# Redesigning a minibinder against PotA

The target is the bacterial spermidine/putrescine import ATP-binding protein PotA.

Target sequence: MVSVKFESVTKILGQSRAVDNLSLEIGAGELFFLLGPSGCGKTTALRTVAGFYTPDEGRIFFNRQDQSRVPPHKRNTGMVFQNYALWPHMDVRSNIAYGLKMRHVSQVDKENRVKVALEIVHMQAYAERMPNQLSGGQQQRVALARALVIEPDVVLLDEPLSNLDAKLRVEMRTQIKEIHRKIGRTMIYVTHDQAEALSMADRIAVMRRGRLVQVGTPHELYTRPESAFVAEFIGGTNLLRGTLEEVGDLLTVRTQVGIVRAKNGVKGLGRGEPVFCSVRPESLRLKPAGESSGITSSDLTNELIGEVQSMMYLGDNEQYSLRLADSAIVRAVEYNPPTRKTKVGDRLALQFDPQAVVVLPQEELGD

Starting binder sequence: MTLEDHKQMMKDLFQKLINEARTKEDVEAVDNQFMQVYYGAVLLMGDNEELDKMYEEYLAVQNQFLKAKAEK

Modelled complex:
């Protein structure tokens, strides 16, 4: 297994810097995610690792070896594609063995490798099935086995779950994570789905407009986003516009709907700067308006007033959309919702602790 | 699948790019399919001068297409 390093990599497609001065290190054996919206450069970065693209600037290394101009078949990478159906005229065994034809491998060794690959993805019983006899999830497991059978140094997954229904996607996340744990190979996983990245990744690189925005563990990106883009893209959040008024033990932000106090903020923010206050929907506690004037466990608890615009009961939680006085819309989620009867048009107090707020530089949030 | 089957699929997708793709999304869809077929061919053959030339020609035309759309 190998580490993968991008060293100031740029790839131009047409007139666009599809990857723009990307520097990134992926550890040996790491399940590493490239995450971002469509067009952010994640697929271009993956294809550059595979050798399908040659960088216009910069270099790519596997361990200490410059791979930048090495052709794809000499990089020892295995690929799983987004829309790649299996070869429909070959059974499962033949699909998996496909890449072994160019390997100088005995017939016995081919059979053993295919057997091992099938065992890794739990498809032993299906070796003689045709692709049209498999579910979408089973087809993806076979596609993964096909990538693994050549014993790659790096496995490259290009949105491998994007065409599966929601139930299968959840099942496949667990399967791929287990397979990675079992084989211990470096895997680079490209997706636009933050739930896949948060649930599976060792680390995530968030990309936007060809550039790297932030790298970290799922927990780091969720709790300590460094930009409003990351805060919103990872898990979703409420962004309240304001001006940073005081910087001390707490940050004080003046918004059009009230003062918000925050424990956390990006370094280097100063008084008078335009900022966002990021607060996750699950961090908002809902109470009827007017009952909010009671004593709480913290005298510094933030409180805003919102009018319920919509509600969605999902059993273990209830989701709210509320309109604030400045017409901004915020989302709240109550887990294990109480039996009280809330309805559209009700005014609620939205309470949240300063620890749940991250103050971020204001930015435009376009793709 | 044979090498000739892969070559024919690549040619068909190249024609689809030229004749049918009108948006960046159309180009991306063709491109995803083309890369899958090309990867399969590379796994089957390794180094192959004809495949390399077909791939380079595809990339050159795709690049020109993307430049033309960006300038519009």

Every structure here is modelled, so take each effect on binding as a prediction rather than a measurement.

1. We begin with M35Y, in the binder's second helix, where Met35 rests against target Arg47, Phe52 and Tyr53. This design is predicted to bind less well than the starting one, which we keep. Tyr35 retains all three neighbours and adds a hydrogen bond to Tyr53, so the contacts don't explain the loss.

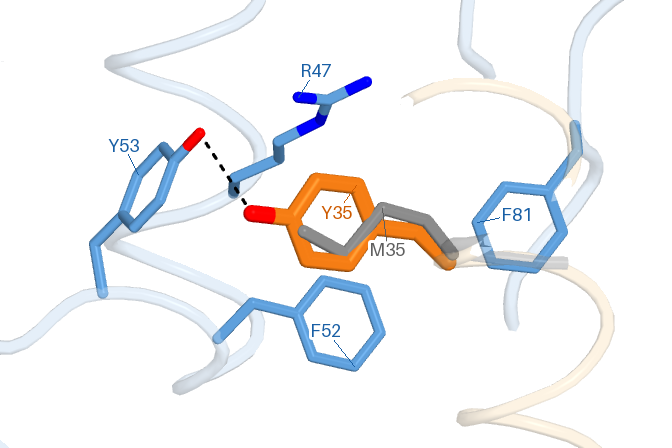
M35Y beside target Arg47, Phe52, Tyr53 and Phe81, with the old side chain gray, the new one orange and target residues blue. Here and below, any dashes link polar atoms that lie close in one sampled model; only those that persist from model to model count as bonds in the text.

2. Next is N63H+L66H, in the third helix. Binder Asn63 hydrogen-bonds to the backbone of target Gly14, and Leu66 leans on target Leu13. With both histidines in place, predicted binding falls below the starting design's. His66 still meets Leu13, but His63 only grazes the target. The lost hydrogen bond or the more polar partner for Leu13 could be responsible.

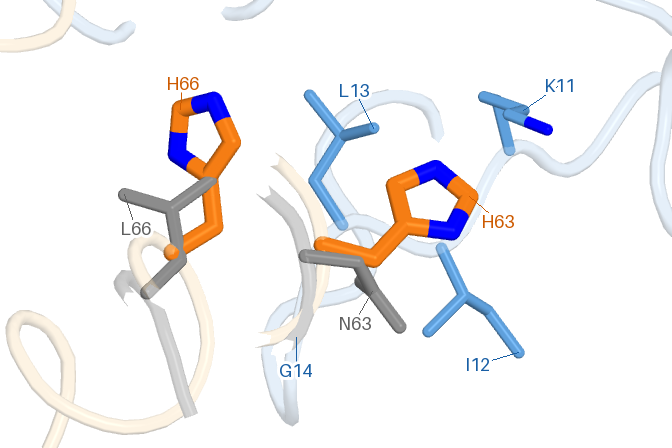
N63H+L66H with target Lys11, Ile12, Leu13 and Gly14.

3. Now take M45Y+Y55I. Binder Met45 brushes target Met102, while Tyr55, in the third helix, lies against target Phe52 and hydrogen-bonds to its backbone. It would seem that the pair leaves predicted affinity lower. Tyr45 gains nothing, Ile55 has no lasting contact, and polar links to target Arg47, His73 and Lys74 disappear elsewhere. I suspect the missing Tyr55 ring and hydroxyl, though neither replacement is tested alone.

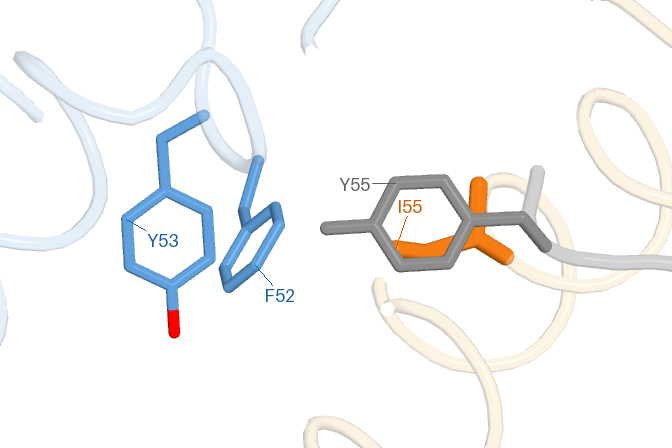
Y55I with target Phe52 and Tyr53.

4. V42F+L66A changes binder Val42, which touches target His73, and Leu66, which touches target Leu13. If I had to sum up the prediction in a word, it'd be worse. Phe42 keeps His73 and reaches target Ile150, but Ala66 loses Leu13. The pose shifts, separating binder Met35 from target Tyr53 and binder Tyr39 from target Phe52. Added bulk at one site and lost support at the other may unseat the helices.

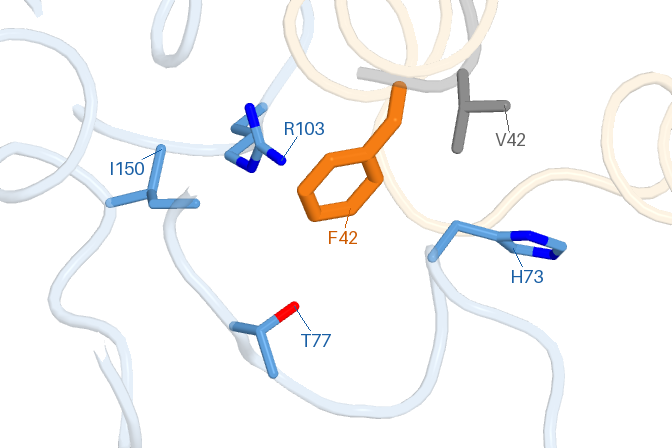
V42F among target His73, Thr77, Arg103 and Ile150.

5. Still working from the starting design, we try H6F in the first helix. Binder His6 contacts target Trp87 and Tyr98, hydrogen-bonding to the latter. The binder carrying H6F is predicted to bind better, and becomes the best design so far. Phe6 keeps only Trp87, while the backbone of binder Gly40 picks up a hydrogen bond to Tyr98. A nonpolar ring may suit this aromatic patch better than histidine does.

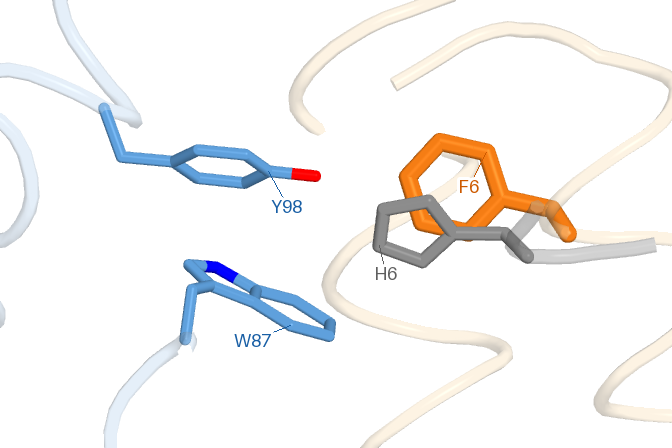
H6F beside target Trp87 and Tyr98.

6. G40A adds a methyl group to that second-helix glycine, whose backbone bonds to target Tyr98. With it in place, the binder appears to roughly match the best design so far in predicted binding, and Gly40 stays. Ala40 keeps the bond and nestles against target Trp87 and Tyr98. Alanine generally suits helices, but neither that nor the added contact brings a clear benefit here.

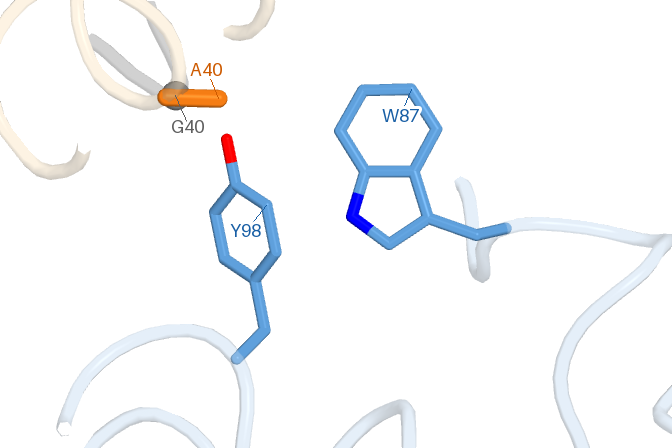
G40A beside target Trp87 and Tyr98.

7. Consider E28V+L66K. Binder Glu28 skims target Ser38, and Leu66 sits on target Leu13. The pair would seem to leave predicted affinity about where it was, so it isn't kept. Val28 makes no steady contact, and Lys66 forms a salt bridge with target Asp56. The pose shifts and binder Asp31 loses its bridge to target Arg47, so gains and losses may cancel.

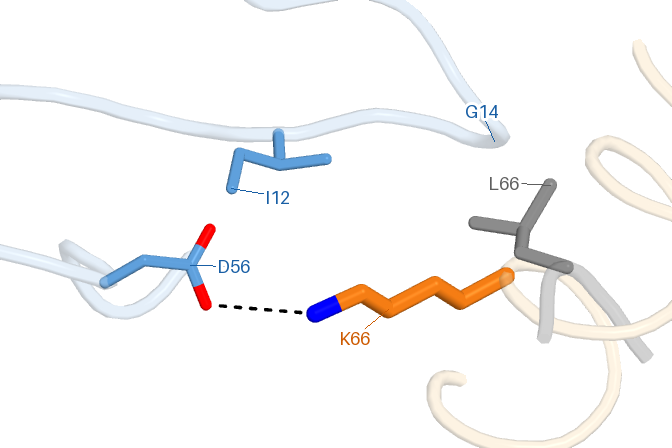
L66K with target Ile12, Gly14 and Asp56, the old binder laid onto the new pose.

8. In L44D+N63I, the outgoing binder residues are Leu44, lying against target Tyr98 and Lys101, and Asn63, bonded to target Gly14. In two words, the prediction is far worse. Asp44 forms a salt bridge with Lys101, and Ile63 trades its hydrogen bond for packing against target Leu13 and Gly14. Binder Asp47 loses its bridge to target Lys74. Partly burying a charge at position 44 may be costly, though Ile63 could contribute too.

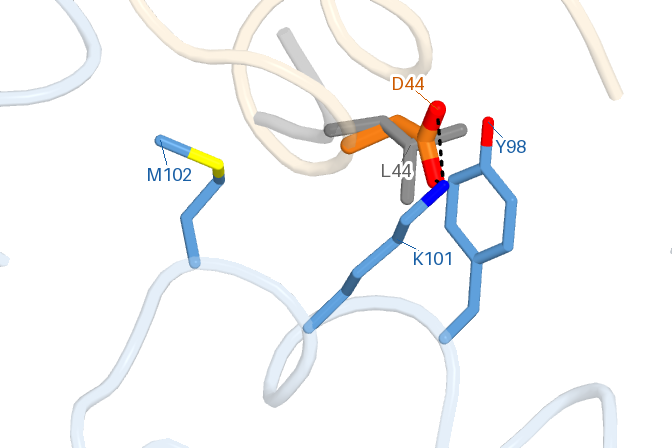
L44D with target Tyr98, Lys101 and Met102.

9. F6H+M35A replaces binder Phe6, on target Trp87, and Met35, on target Arg47, Phe52 and Tyr53. This binder falls far short of the best design so far in predicted binding. His6 bonds to target Tyr98 but leaves Trp87, and Ala35 reaches only Phe52. Undoing an earlier gain and shortening a well-packed side chain probably both hurt.

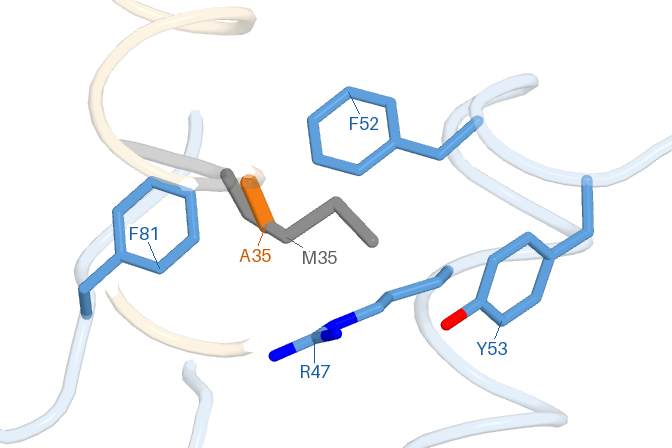
M35A with target Arg47, Phe52, Tyr53 and Phe81.

10. M35Y returns, now in the Phe6 binder, where Met35 still touches target Arg47, Phe52 and Tyr53. With tyrosine in place, the binder is predicted to underperform the best design so far by a wide margin. Tyr35 again bonds to Tyr53, but binder Asp31 loses its salt bridge to Arg47, and binder Gln36 its bond to target Ala85. In this setting, the larger ring may disturb its neighbours.

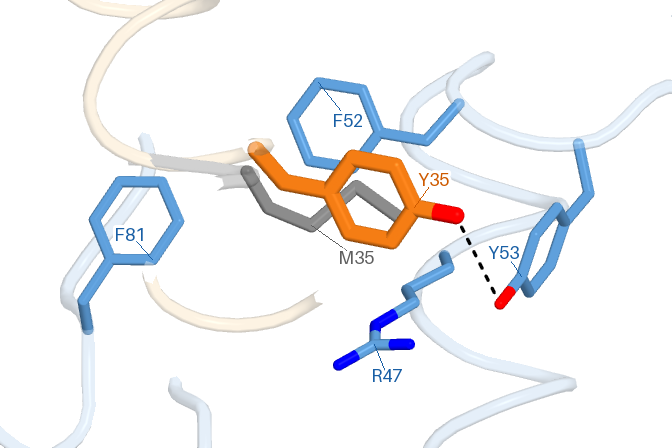
M35Y with target Arg47, Phe52, Tyr53 and Phe81.

11. D31E+L43Q changes two second-helix sites. Binder Asp31 pairs with target Arg47, while Leu43 only grazes target His73 and Met102. It would seem that predicted affinity ends up higher, and we carry both replacements forward. The pose shifts: Glu31 hydrogen-bonds to target Tyr53, while Gln43 meets target Arg146 and bonds through its own backbone to target Arg103. The longer acid, a polar amide near those arginines, or both may seat the helix better.

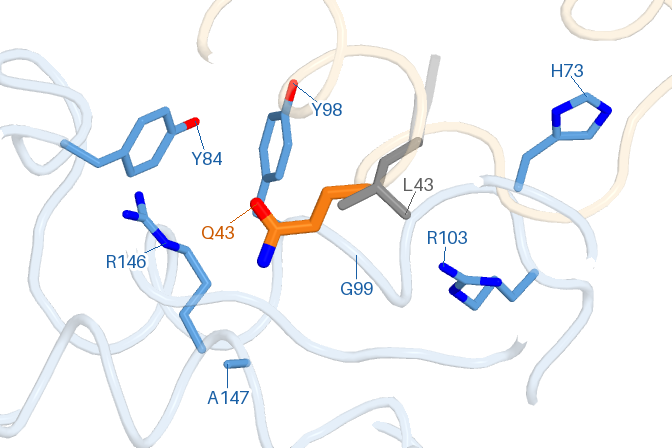
L43Q amid target residues including Tyr98, Gly99, Arg103 and Arg146.

12. L44E puts an acid where binder Leu44 contacts target Tyr98, Lys101 and Met102. If I had to sum up this prediction, it'd be much worse. Glu44 gains a hydrogen bond to Tyr98 and a salt bridge with Lys101, but stops packing against Tyr98 and Met102. As with aspartate, the likely lesson is that charge pairing here doesn't repay removing leucine and stripping water from a carboxylate.

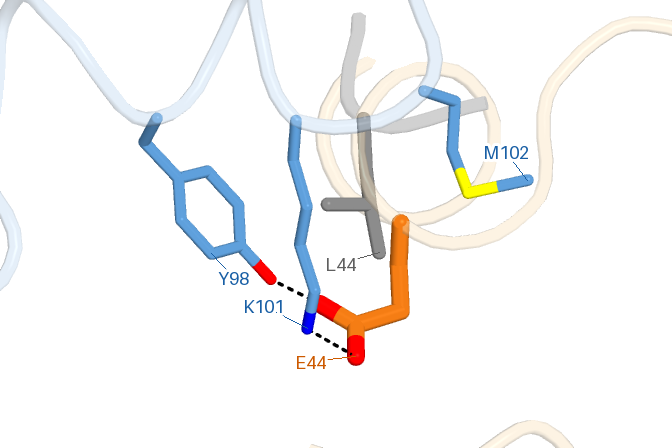
L44E with target Tyr98, Lys101 and Met102.

13. M35Y+G40A combines two familiar replacements. Binder Met35 touches target Arg47, Phe52 and Tyr53, and Gly40 now scarcely meets target Trp87 and Tyr98. With both in place, the binder is predicted to outbind the best design so far, and takes over from it. Tyr35 bonds to Tyr53, while Ala40 rests on Trp87 and bonds through its backbone to Tyr98. Binder Glu31 gains a salt bridge with Arg47. Perhaps its longer reach, or the shifted pose, accommodates a tyrosine that earlier designs could not, but we can't separate that from alanine's contribution.

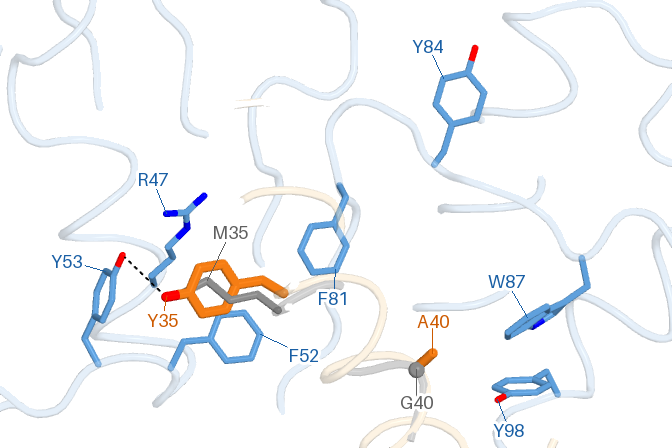
M35Y+G40A with target residues including Arg47, Phe52, Tyr53, Trp87 and Tyr98.

14. F6H+Q43L restores two starting residues. Binder Phe6 now only brushes target Trp87 and Tyr98. Binder Gln43 contacts target Tyr98 and Arg146, bonding to the latter's backbone and, through its own, to target Arg103. The pair would seem to leave predicted affinity far lower. His6 bonds to Tyr98, Leu43 is almost out of contact, and the pose shifts, parting binder Tyr35 from target Tyr53. Glutamine may have anchored the helix, although His6 could share the blame.

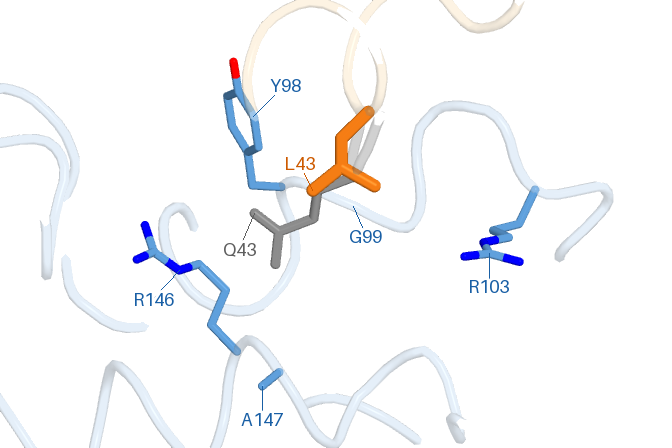
Q43L with target Tyr98, Gly99, Arg103, Arg146 and Ala147.

15. Y38L+Q43L replaces binder Tyr38, which lies on target Phe52 and Pro72, and Gln43, with the partners just described. Summed up briefly, the prediction is far worse. Leu38 keeps only Phe52. Leu43 fits against target Tyr98, Gly99, Arg146 and Ile150 and keeps the backbone bond to Arg103, but its side chain cannot hydrogen-bond to Arg146. Extra nonpolar contact apparently fails to make up for the lost amide, the lost ring, or both.

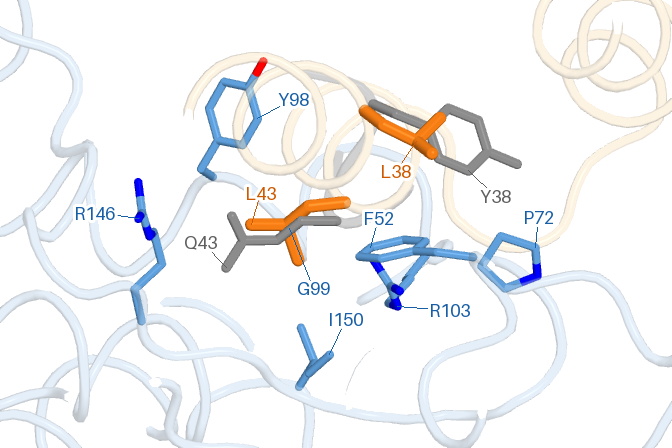
Y38L+Q43L with target residues including Phe52, Pro72, Tyr98, Arg146 and Ile150.

The best overall is design 13, carrying H6F+D31E+M35Y+G40A+L43Q. It is predicted to bind far better than the start, with a confidently modelled interface.

Final sequence: MTLEDFKQMMKDLFQKLINEARTKEDVEAVENQFYQVYYAAVQLMGDNEELDKMYEEYLAVQNQFLKAKAEK

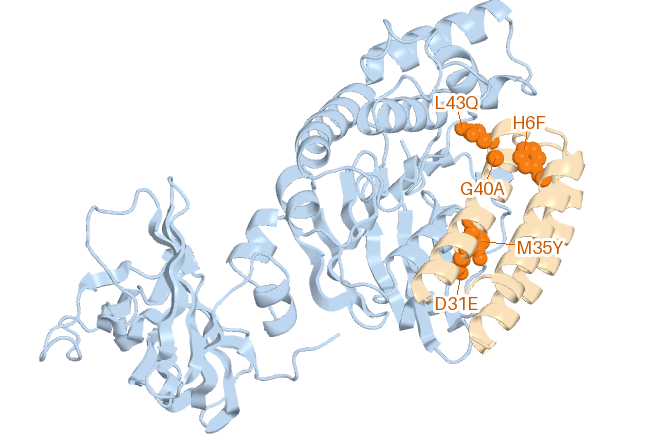
The final complex, with the target pale blue, the binder pale orange and side chains that differ from the start as orange spheres.

So what does PotA want? The predictions favor an interface carried by the binder's second helix. Aromatic residues at binder positions 35, 38 and 39 gather around target Phe52, with an acid at 31 facing target Arg47. Tyr35 is favored over methionine only in the company of Glu31, Ala40 and Gln43. Further along, they favor a small residue at 40 beside target Trp87, glutamine at 43 reaching the backbone of target Arg146, and leucine at 44 against target Tyr98 and Lys101. Phenylalanine is preferred to histidine at binder position 6, though its final contact is slight.

The predictions argue against an acid at binder position 44, even one that forms a salt bridge. More tentatively, since these replacements come in pairs, they discourage shrinking binder residues 35, 38 or 55, enlarging 42, replacing Asn63, or returning 43 to leucine.